The starting design was an 88-residue minibinder of strands and helices, and it had no settled position on its target, a phage gp6-like head-tail connector protein from Bacillales. Every structure and every effect on binding described here came from computation, with nothing measured in an experiment.

Target sequence: MDLELLKGFLRIDGSEDDEILAALITSAKNKMLRAGVPEPKDEGSKAQYDIAIMMQVKLEYDPLTGIEIDRLNKAITGTILQLREYGGERDSDIQSSKDIP

Starting design: MLIAFIYPEKNEVIFKVGRERVTLPLEEALKAAESGVPARIILLSDSGRVEGESSATVRSEEDAIEALKALAEKLGSKALEKALKKLQ

Folding the sequences together gives this model.
């Protein structure tokens, strides 16, 4: 979420891409909302959420191999599932993270 | 994935190619769409605020123009409409 945190994750030293990175963060947050994960308020869920955001930005920002893309997508999906189960309002709903119509 | 960041009032597009950025006039960027590479489109205000996005498979200049026209209409972006009208 924090731009400086993201730049550390991606190992970016300059500010030339700050606008693009901010745009990619916004895009990743919108994707999380569509997956049923709004931005959490508690520290634990917030940390996982921020990692999912950073992984999504990395998918789009870095030149990655197919293996790296697959690993990131799996990590993102797993994090989304945890965030929906842990912090969601759907404690006994029949919804699952993969059944979003 | 190829991402295009569009500044309609500046008539510019920024592409991310690996860790490099390539800035082109909008006309040049639309011609590059002939490669058929899937593109994600992010519309930016002059101040860099995200005003909208589209995830369209773009395979030609015409497809790119159509996708941008649809985005401009959805968002009510007069700046994007004007930028597209300056092109042929």
């Amino acid at each position: 979420m924090d731009l400086e945190l993201l730049k550390g994750f991606l190992r970016i030293d300059g500010s030339e891409d700050d606008e693009i990175l901010a745009a990619l963060i916004t895009s990743a947050k919108n994707k999380m909302l569509r997956a049923g994960v709004p931005e959490p308020k508690d520290e634990g869920s917030k940390a996982q959420y921020d990692i999912a955001i950073m992984m999504q930005v990395k998918l789009e920002y870095d030149p990655l191999t197919g293996i790296e893309i697959d690993r990131l997508n799996k990590a993102i999906t797993g994090t989304i599932l945890q965030l929906r189960e842990y912090g969601g309002e759907r404690d006994s709903d029949i919804q699952s993270s993969k059944d979003i119509p | 994935m190829l991402i295009a960041f569009i500044y309609p009032e500046k008539n510019e597009v920024i592409f991310k190619v690996g860790r490099e950025r390539v800035t082109l006039p909008l006309e040049e960027a639309l011609k590059a769409a002939e490669s058929g590479v899937p593109a994600r489109i992010i519309l930016l205000s002059d101040s860099g605020r995200v005003e909208g996005e589209s995830s369209a498979t773009v395979r030609s200049e015409e497809d790119a123009i159509e996708a941008l026209k649809a985005l401009a209409e959805k968002l009510g972006s007069k700046a994007l409409e004007k930028a597209l009208k300056k092109l042929q």

Each candidate was made by changing binder residues in the incumbent, the best design so far. The first combined R19M, in a loop, with R40Q, on strand 4, replacing arginines that had no reliable contacts. Once R19M+R40Q was made, the predicted interaction with the target was undermined. The binder still had no clear placement, so contacts could not explain the loss.

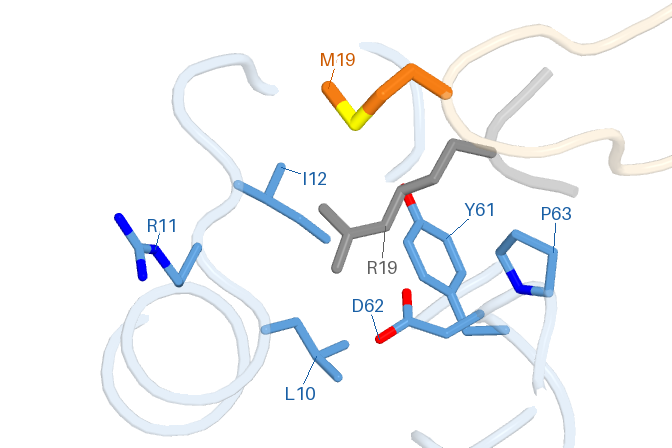
R19M beside target L10, Y61 and D62, with the old side chain gray, the new one orange and target residues blue. In every panel, a dashed line is a polar contact in that particular model; a bond that most other predictions lack is treated as absent in the text.

R19I+E53M put hydrophobic side chains in place of the same loop arginine and a glutamate on strand 5, neither with a known partner. Computed affinity following the change turned out lower. Losing the charges may have mattered, but there was no trustworthy pose to check that against.

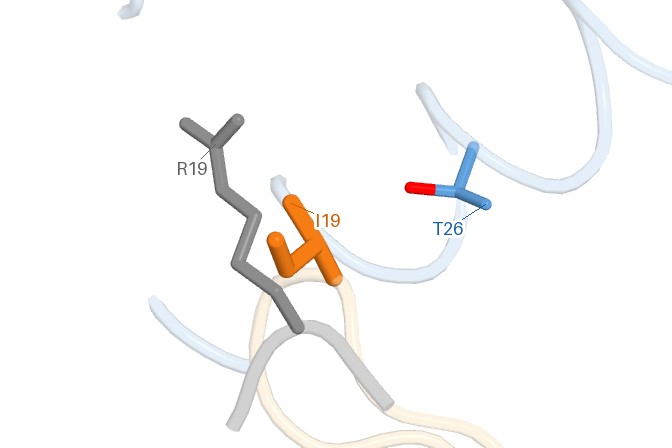
R19I near target T26, with the old binder laid onto the new pose.

I3G+R21Q removed a side chain from strand 1 and a positive charge from strand 3, both still unplaced. Against the target, this made for a worse predicted binder, again without a settled pose. Glycine tends to destabilize strands, which is one possible cause.

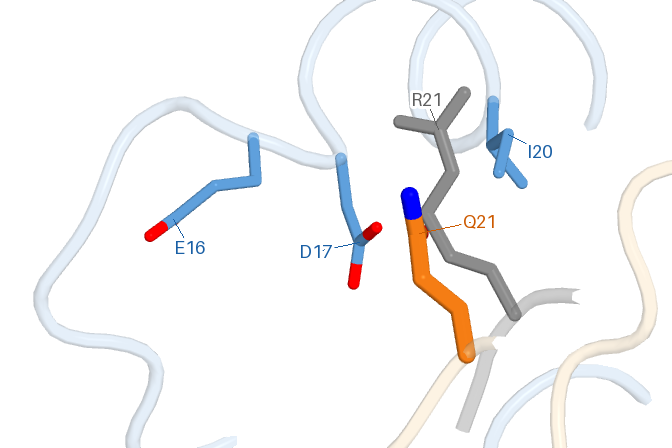
R21Q with target E16, D17 and I20.

G18Q+R19M changed adjacent loop residues with no established contacts, giving the flexible glycine a side chain and taking away the arginine's charge. With both in place, the modelled interaction weakened, and no clear pose emerged. Replacing R19 had again accompanied a loss, though always alongside another change.

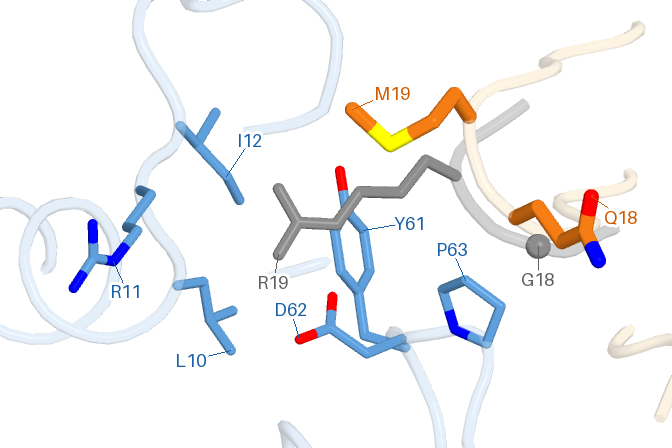
G18Q+R19M near target L10, R11, Y61 and D62.

I3E+Y7Q made strand 1 more polar, replacing an isoleucine and an aromatic ring whose partners were undefined. Predicted affinity came out lower. The placement stayed uncertain, so it is only a guess that the binder had given up useful hydrophobic surface.

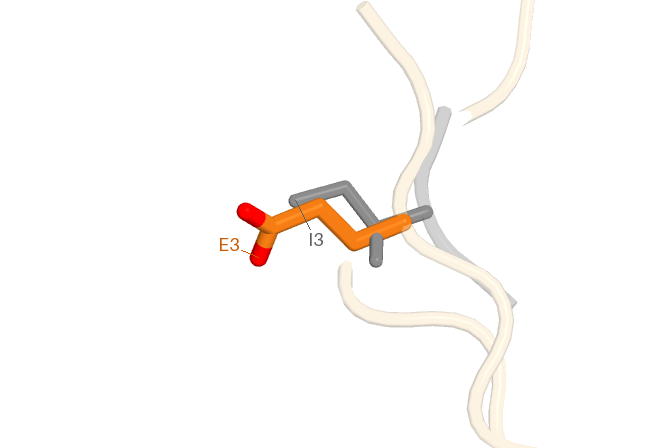
I3E, with the old binder laid onto the new pose and no target residue close enough to draw.

P8K+E53G exchanged a loop proline for lysine and the strand 5 glutamate for glycine. Neither original residue had a dependable contact. The pair made for a poorer binder in the prediction, still unplaced. Both changes allow more backbone motion, which may have been costly.

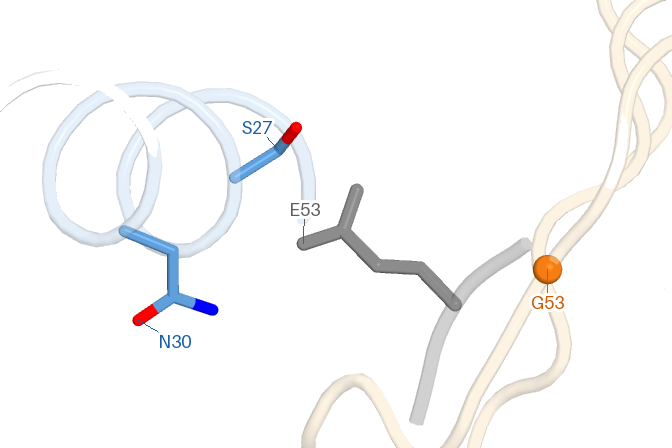
E53G with target S27 and N30.

On strand 2, also without assigned contacts, I14T+K16R introduced a small polar residue and swapped one positive side chain for another. Once these changes were made, the computed interaction suffered. No reliable pose appeared to explain why, and the starting design remained the incumbent.

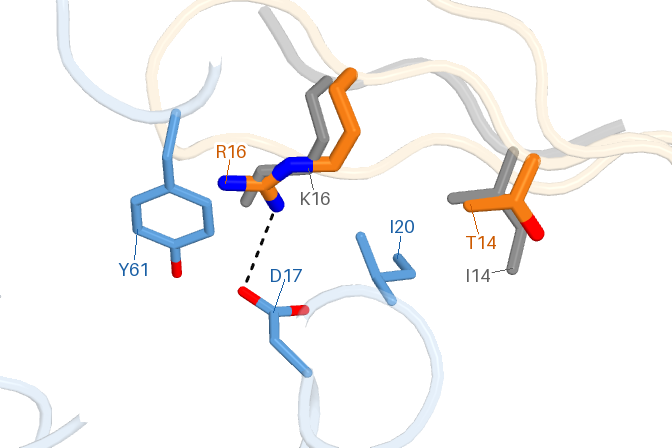
I14T+K16R with target D17, I20 and Y61.

K16L+R40E made that strand 2 lysine hydrophobic and reversed the charge at position 40. Neither old residue had an identifiable partner. Predicted affinity turned out higher, and this candidate became the incumbent.

The binder now had a definite pose. Its L16 rested against target I20, while its E40 formed a salt bridge with target K31, despite lying near the negative target E60. Leucine plausibly suited the hydrophobic spot better than lysine, and glutamate suited a lysine neighbour better than arginine, but their contributions could not be separated.

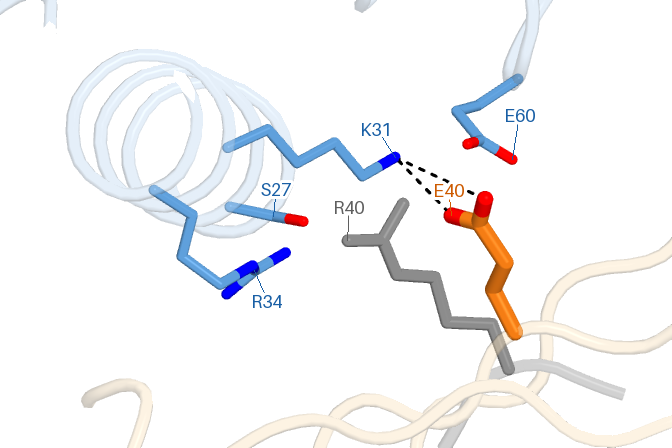
R40E with target S27, K31, R34 and E60.

I14Y+I42V enlarged a strand 2 residue that grazed target I20 and shortened a strand 4 residue that brushed target A23, L24 and S27. This made for a far worse predicted binder, and the defined pose was lost. Tyrosine may have crowded the interface, or valine may have reached too little of the target helix.

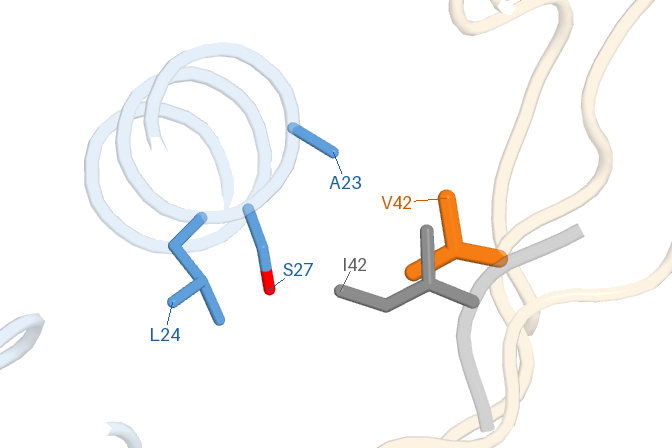
I42V with target A23, L24 and S27.

M1P+L87A changed both ends of the binder. M1 lightly touched target E60, while L87, in helix 3, had no lasting contact. Once the pair was introduced, the modelled interaction strengthened, and both changes were kept.

P1 only skimmed target L59 and E60, and A87 made no steady contact. Elsewhere, however, binder Y7 settled against target E19, binder L16 reached target Y61, and binder R21 hydrogen-bonded to the backbone of target E16. The benefit may have come from better seating of the whole sheet.

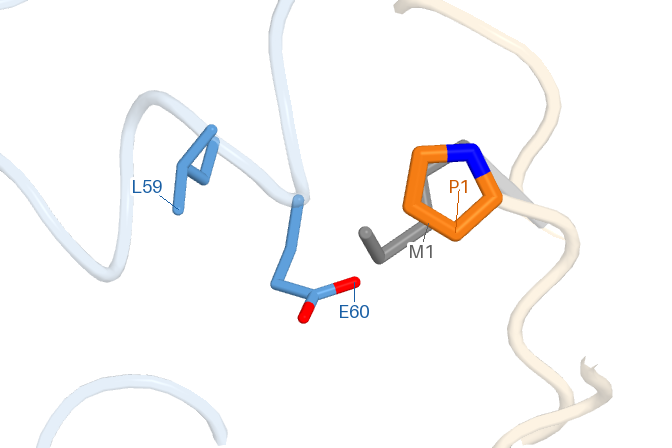
M1P with target L59 and E60.

N11D added a negative charge at a strand 2 position with no steady target contact. Computed affinity was about unchanged, and the change was not carried forward. D11 found no partner either, which probably explains the indifference. Binder P1 now packed against target E60, with no evident benefit.

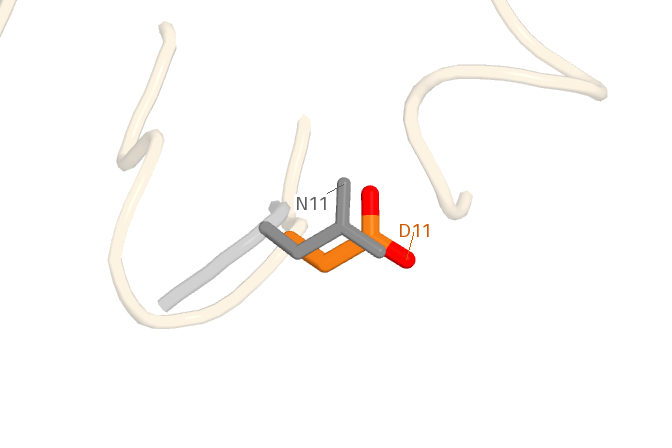
N11D, with no target residue close enough to draw.

I3K+F5S replaced two hydrophobic residues on strand 1. I3 had grazed target L24 and E60, and F5 had lain across target I20, A23 and L24. The result was a far worse binder by prediction, with no dependable pose. A small, polar serine seems a poor substitute for a ring covering such a hydrophobic patch, although the lysine could also have contributed.

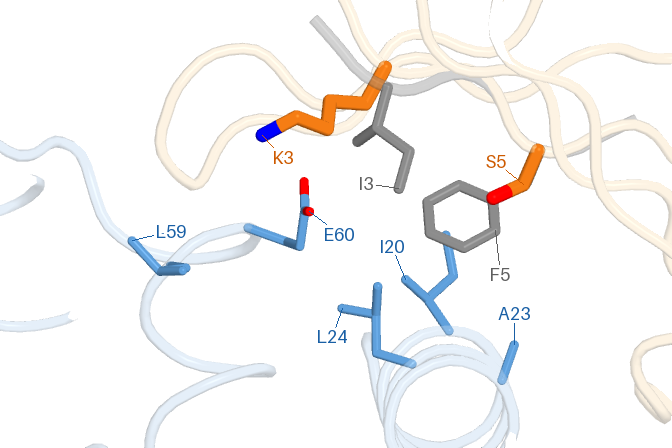
I3K+F5S laid onto the earlier design's pose, with target I20, A23, L24, L59 and E60.

The next candidate carried I3K alone, replacing the isoleucine at the edge of target L24 and E60. With this change, the predicted interaction was undermined, though less severely than with the pair.

K3 packed against both residues but brought its positive charge near target K31. Binder Y7 also lost its packing with target E19, as did binder L16 with target Y61. Repulsion probably outweighed the closer fit, and the comparison suggested that F5S had caused the additional damage in the previous candidate.

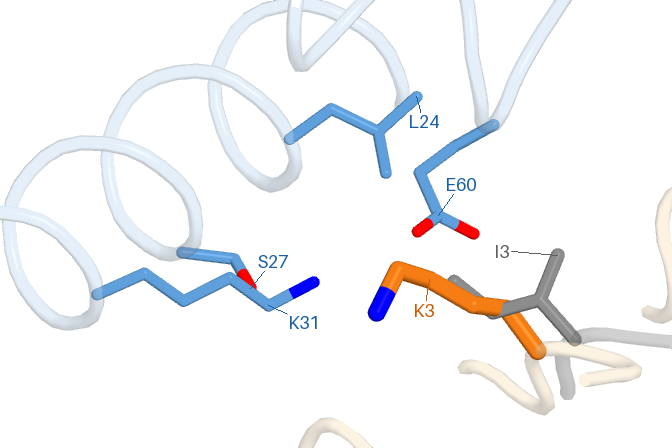
I3K with target L24, S27, K31 and E60.

V17R placed a long, charged side chain on strand 2, where valine had no persistent target contact. It made for a better predicted binder and became part of the incumbent. R17 had no steady partner either, but binder P1 and I3 both now pressed against target E60. The effect was presumably indirect, and the contacts do not fully explain it.

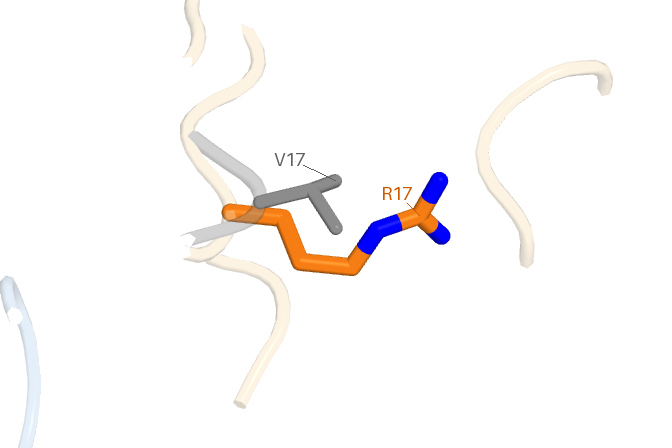
V17R, with no target residue within drawing range.

I42L+V58P reshaped the isoleucine that now just brushed target L24 and S27, and put proline at a loop position without lasting contacts. Once both were made, the computed interaction was strengthened, and they were carried forward. L42 packed against target A23 and S27, while P58 gained no partner. Leucine branches farther from the backbone and may have fitted the helix better, though stiffening of the loop could also have helped.

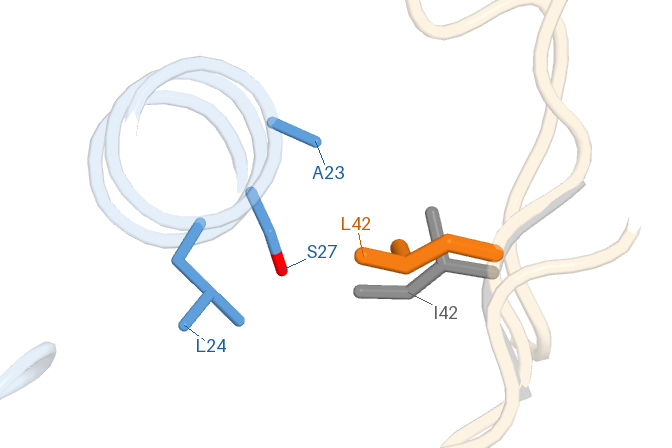
I42L with target A23, L24 and S27.

P1Y+F5I replaced the proline resting on target E60 and the phenylalanine spanning target I20, A23 and L24. Predicted affinity turned out far lower.

Y1 still lay against target E60, but I5 reached only target I20. On that same target residue, binder I14 gained packing while binder L16 lost it. Hydrophobicity alone therefore seemed insufficient at position 5, where the breadth of the ring probably mattered, although a cost from tyrosine was not excluded.

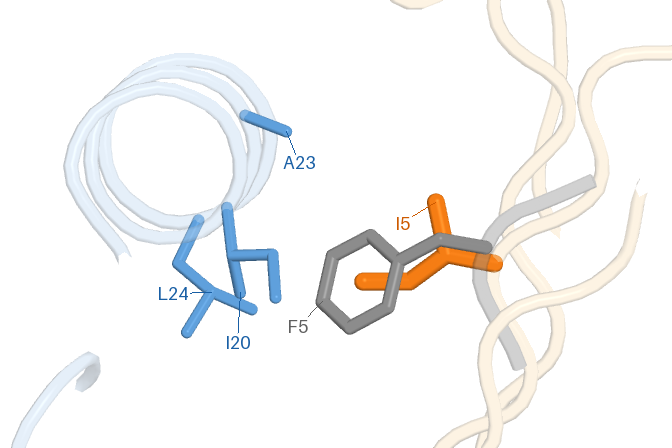
F5I with target I20, A23 and L24.

P1M+L42I restored two starting residues, replacing the proline on target E60 and the leucine on target A23 and S27. This made for a worse modelled binder. M1 kept the contact with target E60, whereas I42 only grazed target L24 and S27. Looser packing at position 42 was the more visible explanation, but neither change was tested alone.

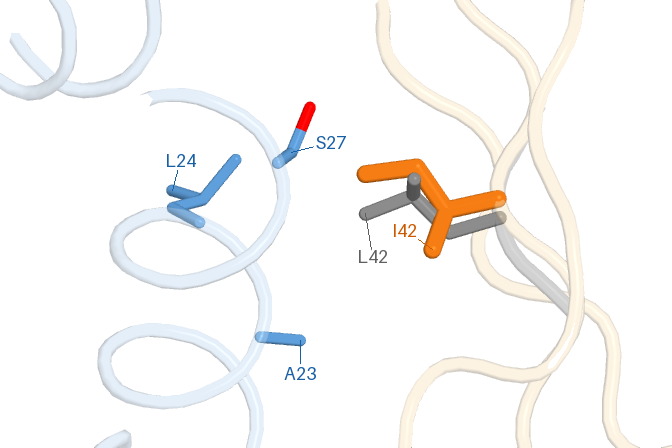
L42I with target A23, L24 and S27.

R19D+E53L reversed one charge and removed another. In the incumbent, R19 formed a salt bridge with target D62, lay against target Y61 and D62, and hydrogen-bonded to the backbone of target L10, while its own backbone bonded to that of target Y61. Binder E53 rested on target S27, hydrogen-bonded to target S27 and N30, and formed a salt bridge with target R34.

Once the changes were made, the predicted interaction was severely undermined, and the pose became uncertain. Aspartate would likely repel target D62, and leucine could supply none of the glutamate's polar bonds, so either might have been responsible.

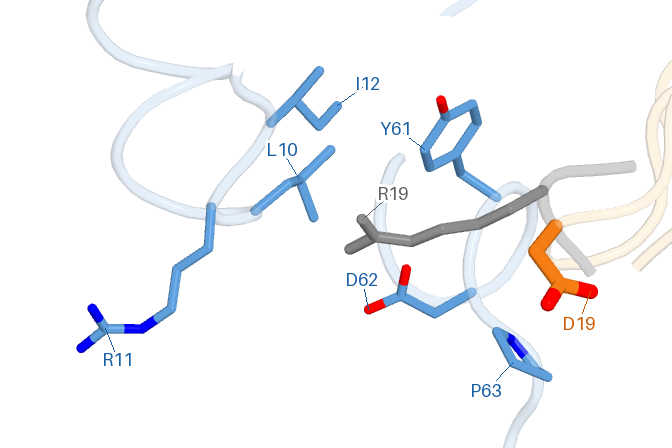
R19D laid onto the earlier design's pose, with target L10, Y61 and D62.

The best design overall was therefore the incumbent left by I42L+V58P, which carried M1P+K16L+V17R+R40E+I42L+V58P+L87A. It was predicted to bind far better than the start, with a confidently modelled interface.

Final design: PLIAFIYPEKNEVIFLRGRERVTLPLEEALKAAESGVPAEILLLSDSGRVEGESSATPRSEEDAIEALKALAEKLGSKALEKALKKAQ

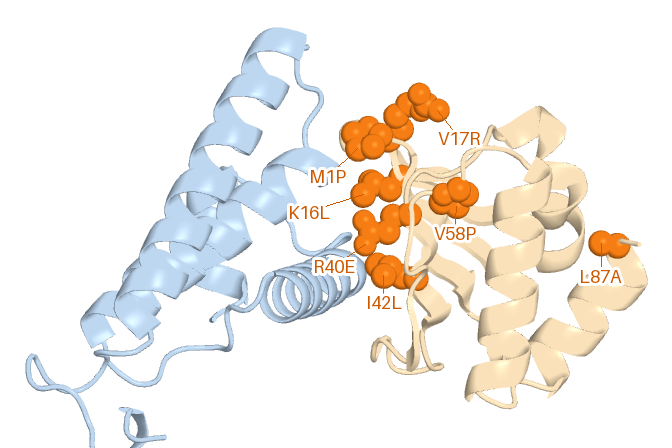
The whole final complex, with the target pale blue, the binder pale orange and side chains that differ from the start as orange spheres.

For this target, the predictions favored a sheet that covered the helical patch of I20, A23 and L24 with well-fitted hydrophobic side chains. On the binder, that meant a broad aromatic ring at position 5 and leucines at 16 and 42, with L44 and V50 adding contact at target A23. Binder P1 and I3 lay against target E60 at the edge.

Around that centre, the favored design matched the target's charges: binder R19 with target D62, binder R21 with target D17, binder E40 with target K31, and binder E53 with target R34. Binder Y7 added a hydrogen bond to target E19. Arginine was also preferred to valine at binder position 17, despite making no steady contact.

Most changes came in pairs, so the preferences of single positions remain largely inferred. With that caution, the predictions argued against shrinking binder F5, putting valine or isoleucine at 42, adding bulk at 14, placing a positive charge at 3 near target K31, or giving up the arginine at 19 and the glutamate at 53.